Changing a nanobody against a Flavobacterium response regulatory domain-containing protein

Target sequence: MEVLNKMKKGLVYDNQKYFSRFLKYEFEQEFDFNVCRNFDYFDQKLNDYSVIIFVIYSEDEIFDFISVYKKGIPVIVCSFNKIILEKLKKMEDISVLDTSSLRSELIIELRNFFNFSIPQYVQK

Starting nanobody sequence: QVQLVESGGGLVQAGGSLRLSCAASGSTSSIHLVGWYRQAPGKERELVAAIRIETGFTYYADSVKGRFTISRDNAKNTVYLQMNSLKPEDTAVYYCAAKLETDSRTYWGQGTQVTVSS

Structure prediction before any mutation:
Amino acid sequence: MEVLNKMKKGLVYDNQKYFSRFLKYEFEQEFDFNVCRNFDYFDQKLNDYSVIIFVIYSEDEIFDFISVYKKGIPVIVCSFNKIILEKLKKMEDISVLDTSSLRSELIIELRNFFNFSIPQYVQK
Amino acid sequence: QVQLVESGGGLVQAGGSLRLSCAASGSTSSIHLVGWYRQAPGKERELVAAIRIETGFTYYADSVKGRFTISRDNAKNTVYLQMNSLKPEDTAVYYCAAKLETDSRTYWGQGTQVTVSS
């Protein structure tokens, strides 16, 4: 059976929208991203998502991240704040991304994460 | 719709212990995450520990791991922070925080002072 052109569902938490706009633009052929701001009502249908991308700008948002973290769903935490990233790297099964990197590097790192973590991911 | 009241703060010598309590009232059945923050004078507020009610998953800041334990009682309306081997660096106002399944807000208590003397 060939699995082509199937859209994966992704959940993105991003209070400032710039990184989520990048995600939607760069990966629009691969993901249907649902973007949440200010942590709206927590949807108990997290199992419907193939990936969770959480963009953290301050340490206060770690508490929000913990509220949505779930084993079994690939999670990547994105921040320009290296102190936050170092704290979160110590949690098991969490990938981190430094958003201060060049655009081309971000794309490569995200595709590597998707390939490793998401079953049947197909790069466009 | 949820009120949080902290208690158990006080003055203690270094090496001592304190147990903080966070009692929740109101629409408490939808609380799914409870945490403790602290803020020392001149410092930013930091998350110290958190517990997810349904799963029991816990988080601890590096500075307190192995010394502090977050837990809840059978009534599920009270969350505790057991603080052992206290250091002067633990001196801060400690705040309870909660999230409900039906509301994106973080609910905050008014805080309790913990002072650790040398």

The site combines helical target residues, including I62, F63, D64, I66, S67 and K90, with loop residues such as F39, D40, F42, Q44, Y69 and M91. The nanobody meets it with all three CDR loops and part of its framework. Numbering is sequential along each chain, with no antibody scheme applied.

Every structure and outcome here is computed, not measured. Each change is made to the working design, the best so far, and compared with it.

Should V to I at position 34 be avoided? Not necessarily; predicted binding is about the same. This CDR1 residue only grazes target F63 in either form, so the extra carbon seems to add little. V34 stays.

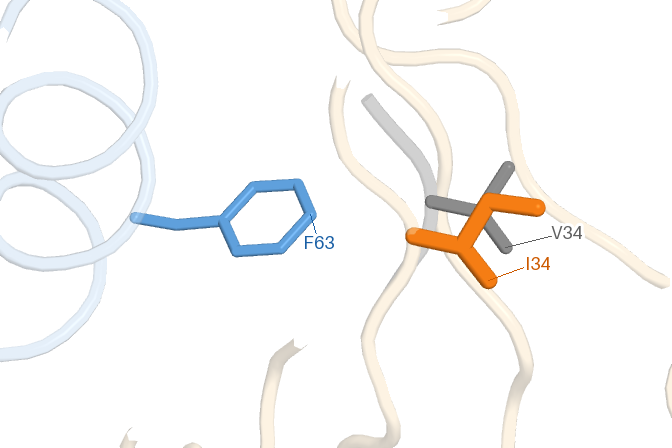
V to I at position 34 beside target F63, with the old side chain gray, the new one orange and the target blue. Each close-up shows one of several predicted models, with close polar atoms joined by dashes; the text follows the consensus of the predictions, so the two can differ.

Would A to G at position 50 bind more weakly or more strongly? Much more weakly, by prediction. A50 in CDR2 rests against target F63, whereas the glycine design has no reliable placement on the target. Removing the methyl group may leave a gap or loosen the strand.

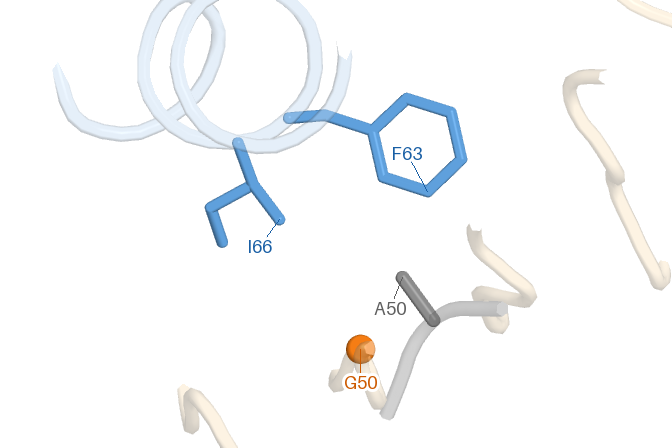
A to G at position 50, with target F63 and I66.

Does D to Y at position 103 gain or lose affinity? It gains predicted affinity. The CDR3 aspartate makes no lasting contact, but tyrosine lies against target F39, F42 and L46. An aromatic ring plausibly suits this nonpolar patch better than a charge does. Y103 enters the working design.

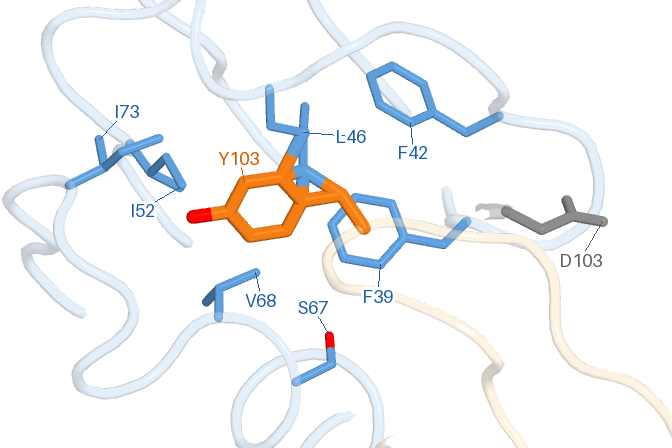
D to Y at position 103, with the old binder overlaid on the new pose, near target F39, F42, L46, I52, S67, V68 and I73.

Should G to A at position 35 be avoided? Yes, predicted binding drops. Glycine in CDR1 hardly reaches target F63. Alanine presses against it, but binder A50 loses its own contact with that ring, suggesting that the added methyl disturbs an already close fit.

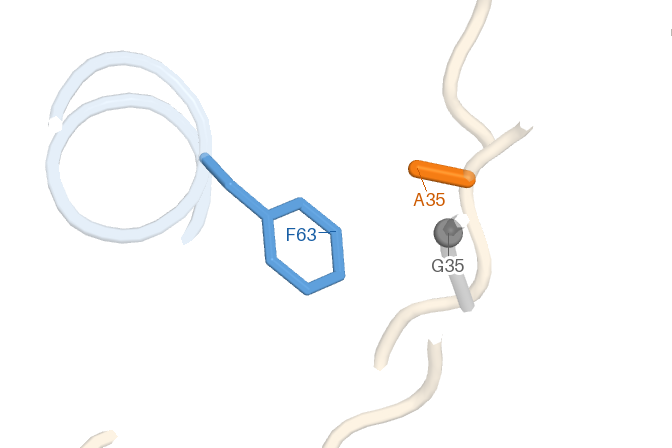
G to A at position 35, with target F63.

Would L to F at position 33 weaken or strengthen binding? It is predicted to weaken it greatly. L33 in CDR1 sits against target F63, I66 and S67, and phenylalanine yields no dependable pose. Its rigid ring may not fit where leucine does.

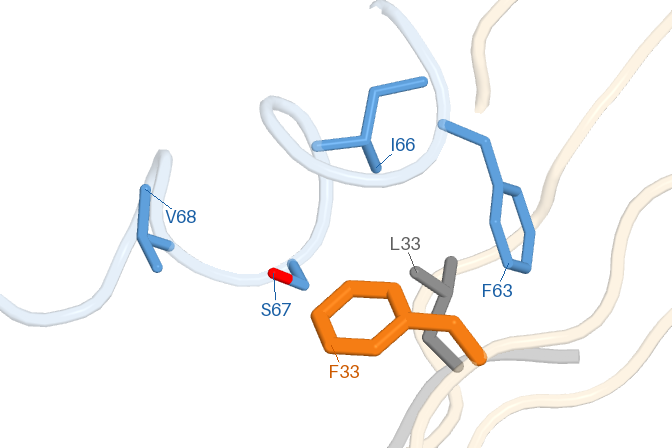
L to F at position 33, with target F63, I66, S67 and V68.

Is affinity gained or lost with E to D at position 101? It is gained in the model. The CDR3 glutamate has no steady partner, and aspartate only brushes target Q44 and K71. Nearby, however, binder S104 gains packing on target D40 and a hydrogen bond to Q44, so the shorter side chain may help by repositioning the loop. D101 joins Y103 in the working design.

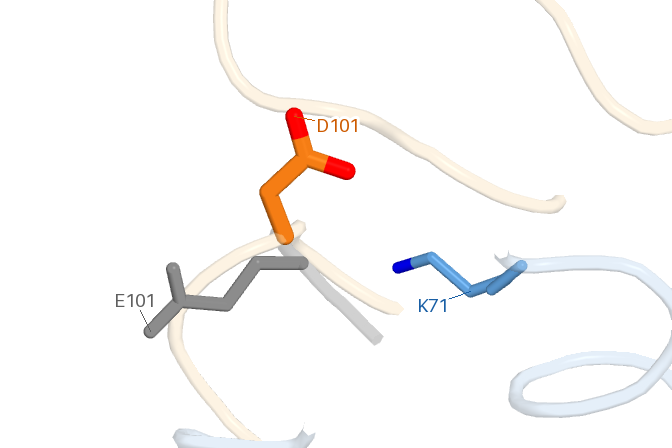
E to D at position 101, with target K71.

Is F to M at position 57 a change to avoid? Yes, modelled binding falls. F57 in CDR2 spans target I66, Y69 and M91, while methionine keeps only Y69. Binder T106 picks up target F63, but this apparently cannot replace the broad ring.

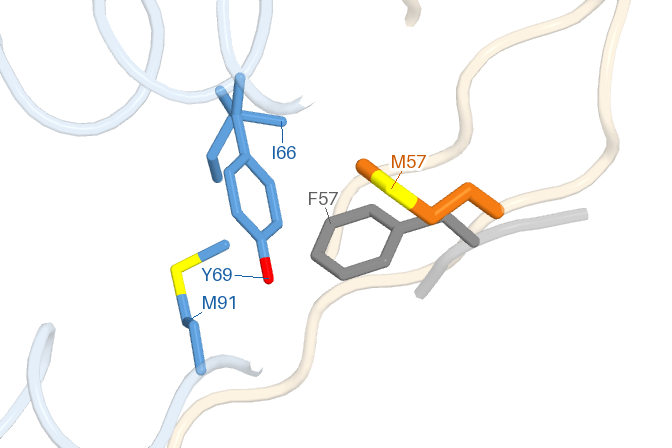
F to M at position 57, with target I66, Y69 and M91.

Would V to E at position 34 make binding weaker or stronger? Weaker, the prediction says. Both residues just skim target F63, so the effect looks indirect. Binder Y103 gains target F42 and L46, and T106 gains F63, but S104 loses its packing on F39 and D40 and its hydrogen bond to the F42 backbone. A charge in this normally inward-facing position may unsettle the loops.

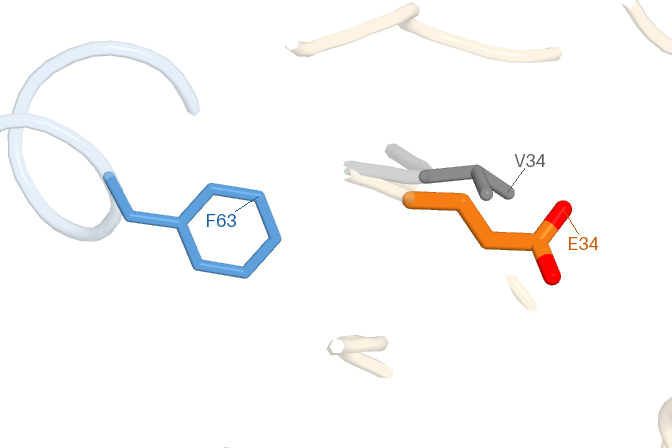
V to E at position 34, with target F63.

Does A to M at position 50 raise or lower affinity? It lowers predicted affinity sharply. Methionine reaches beyond target F63 to I62 and I66, but the nanobody shifts. Binder H32 and R52 lose hydrogen bonds to the backbones of target S67 and Y69, respectively, and F57 leaves I66. Those losses probably outweigh the added packing.

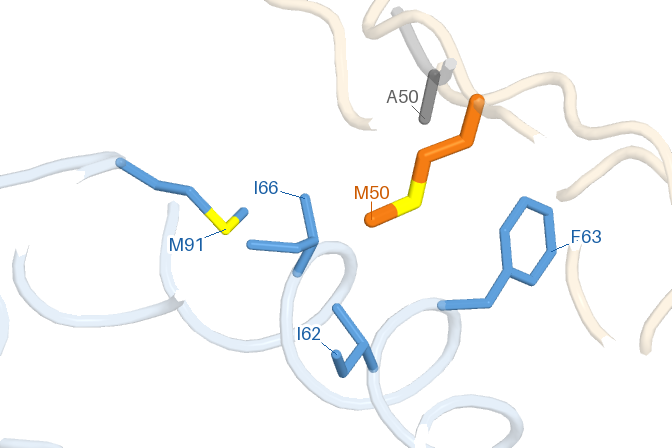
A to M at position 50, with target I62, F63, I66 and M91.

Should L to V at position 33 be avoided? Yes, predicted binding falls steeply, and no convincing pose emerges. Valine may be too short to cover target F63, I66 and S67 as leucine does. With phenylalanine also faring badly, shape seems to matter beyond hydrophobicity.

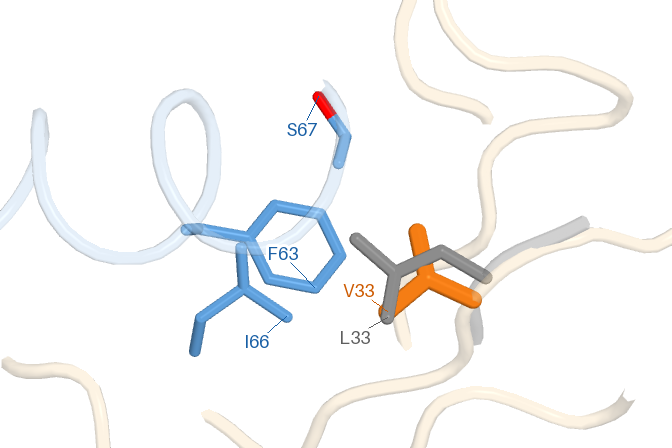
L to V at position 33, with target F63, I66 and S67.

Would F to L at position 57 bind more weakly or more strongly? Far more weakly, as computed. Leucine gives up target I66 and M91 and scarcely meets Y69. New hydrogen bonds form to target S67 and E59, but binder S104 loses F39, D40 and F42. As with methionine, the ring's reach seems to be missed.

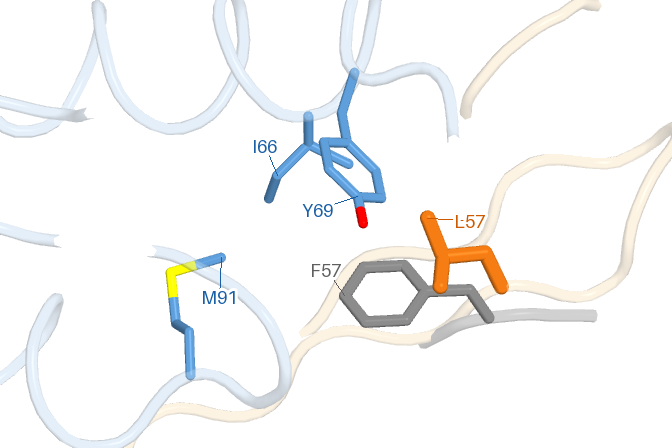
F to L at position 57, with target I66, Y69 and M91.

Does Y to H at position 103 gain or lose affinity? It loses predicted affinity. In the current working design, tyrosine only grazes target Q44, and histidine only grazes F42. These faint contacts do not explain the difference.

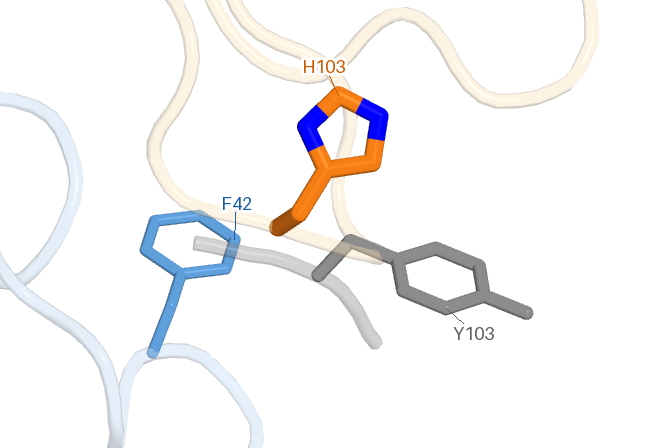
Y to H at position 103, with target F42.

Is R to I at position 52 best avoided? Not necessarily; the prediction is roughly level. R52 in CDR2 lies against target I66 and hydrogen-bonds to the backbones of I66 and Y69. Isoleucine cannot make those bonds but packs against I66 and K70. Binder D101 adds a backbone hydrogen bond to target K71, and R105 a salt bridge to D40, which may compensate. R52 stays.

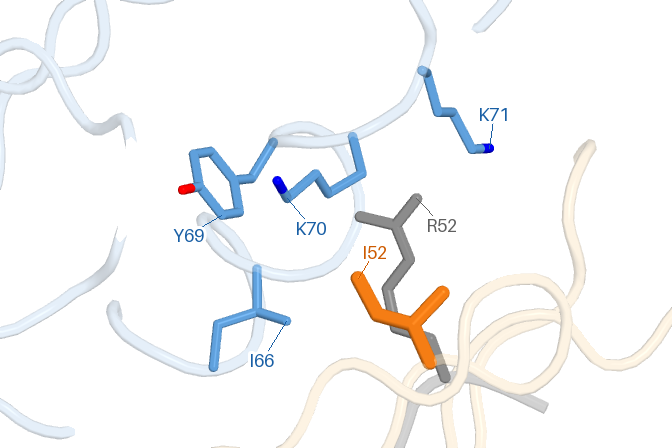
R to I at position 52, with target I66, Y69, K70 and K71.

Would Y to M at position 59 weaken or strengthen binding? A large weakening is expected. Y59 in CDR2 covers target I62 and I66, while methionine trades I62 for M91. Binder T102 gains a backbone hydrogen bond to target S67, but S104 lets go of F39, D40 and F42. The ring may help hold the nanobody at an angle that suits CDR3.

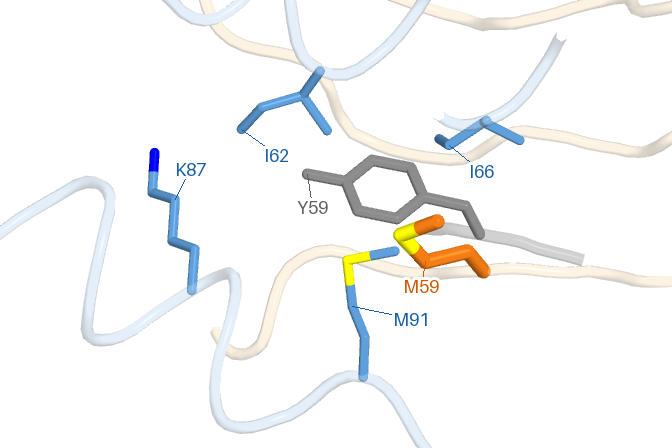
Y to M at position 59, with target I62, I66, K87 and M91.

Is affinity gained or lost with L to Y at position 33? Much is lost, by prediction. Leucine's fit against target F63, I66 and S67 gives way to an uncertain pose. Larger and smaller replacements alike suggest a space closely matched to leucine.

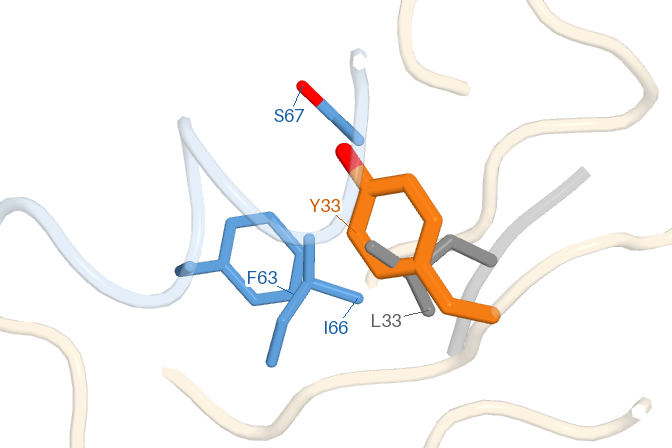
L to Y at position 33, with target F63, I66 and S67.

Should K to H at position 99 be avoided? Yes, modelled binding drops sharply, leaving no trustworthy pose. K99 in CDR3 lies along target F63, D64 and S67 and forms a salt bridge with D64. Histidine, shorter and mostly uncharged, probably supplies neither the reach nor the charge.

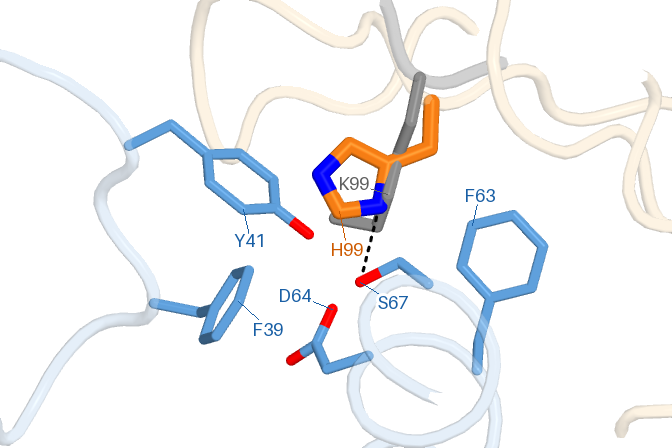
K to H at position 99, with target F39, Y41, F63, D64 and S67.

Would A to Y at position 50 make binding weaker or stronger? Probably neither; the two are predicted to be about equal. Tyrosine extends from target F63 to I66 and M91 and hydrogen-bonds to E92. The pose shifts: binder H32 and L33 lose contacts with target S67, Y37 moves its hydrogen bond from the backbone of target D60 to E59, and binder E46 forms a salt bridge with target K87. Size alone therefore cannot explain methionine's result, since this larger residue seems to offset what it disrupts. A50 stays.

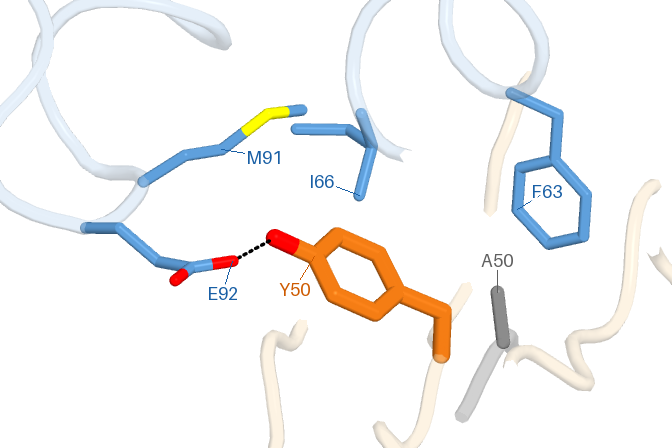
A to Y at position 50, with target F63, I66, M91 and E92.

Does T to I at position 102 raise or lower affinity? It lowers predicted affinity. The CDR3 threonine merely brushes target Q44, whereas isoleucine packs against V68 and its backbone hydrogen-bonds to S67. Other contacts form with target S67, E59 and K90, but binder S104 again loses F39, D40 and F42, suggesting that the loop is drawn away from a more useful position.

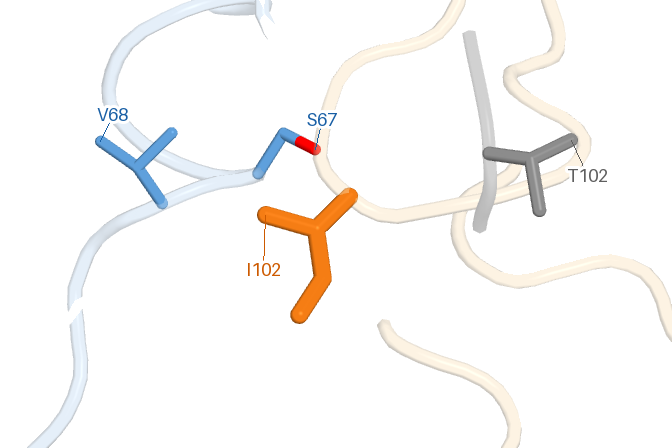
T to I at position 102, with the old binder overlaid on the new pose, near target S67 and V68.

The best design overall carries D to Y at position 103 and E to D at position 101. It is predicted to bind far better than the starting nanobody, with moderate confidence in the modelled interface.

Final sequence: QVQLVESGGGLVQAGGSLRLSCAASGSTSSIHLVGWYRQAPGKERELVAAIRIETGFTYYADSVKGRFTISRDNAKNTVYLQMNSLKPEDTAVYYCAAKLDTYSRTYWGQGTQVTVSS

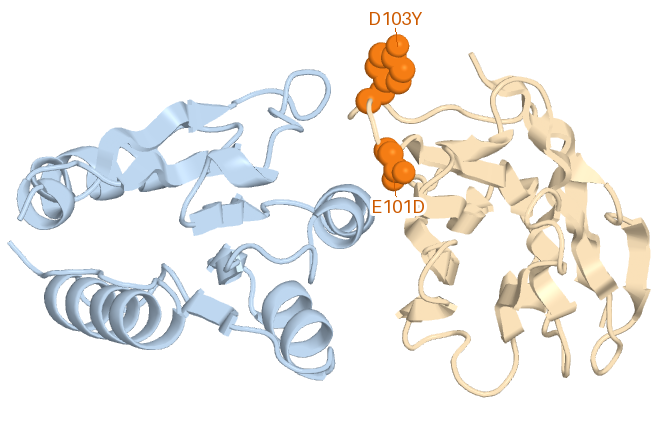
The final complex, with the target pale blue, the binder pale orange and the changed side chains as orange spheres.

What does this target want from a binder? The predictions favor a close, mostly nonpolar fit around target F63 and I66. On the binder, that means leucine at 33, glycine at 35 and alanine at 50, although tyrosine at 50 does about as well in a shifted pose. They favor aromatic rings at 57 and 59 and a long, positive lysine at 99 to meet target D64. Framework Y37 and L47 also contact F63, but neither is tested. Position 34 accepts valine or isoleucine, and 52 arginine or isoleucine.

In CDR3, the predictions favor aspartate at 101, threonine at 102 and tyrosine at 103, with S104 settled against target F39, D40, F42 and Q44. They argue against resizing L33, glutamate at 34, glycine or methionine at 50, histidine at 99, giving up the rings at 57 and 59, and new contacts that come at the expense of those made by S104.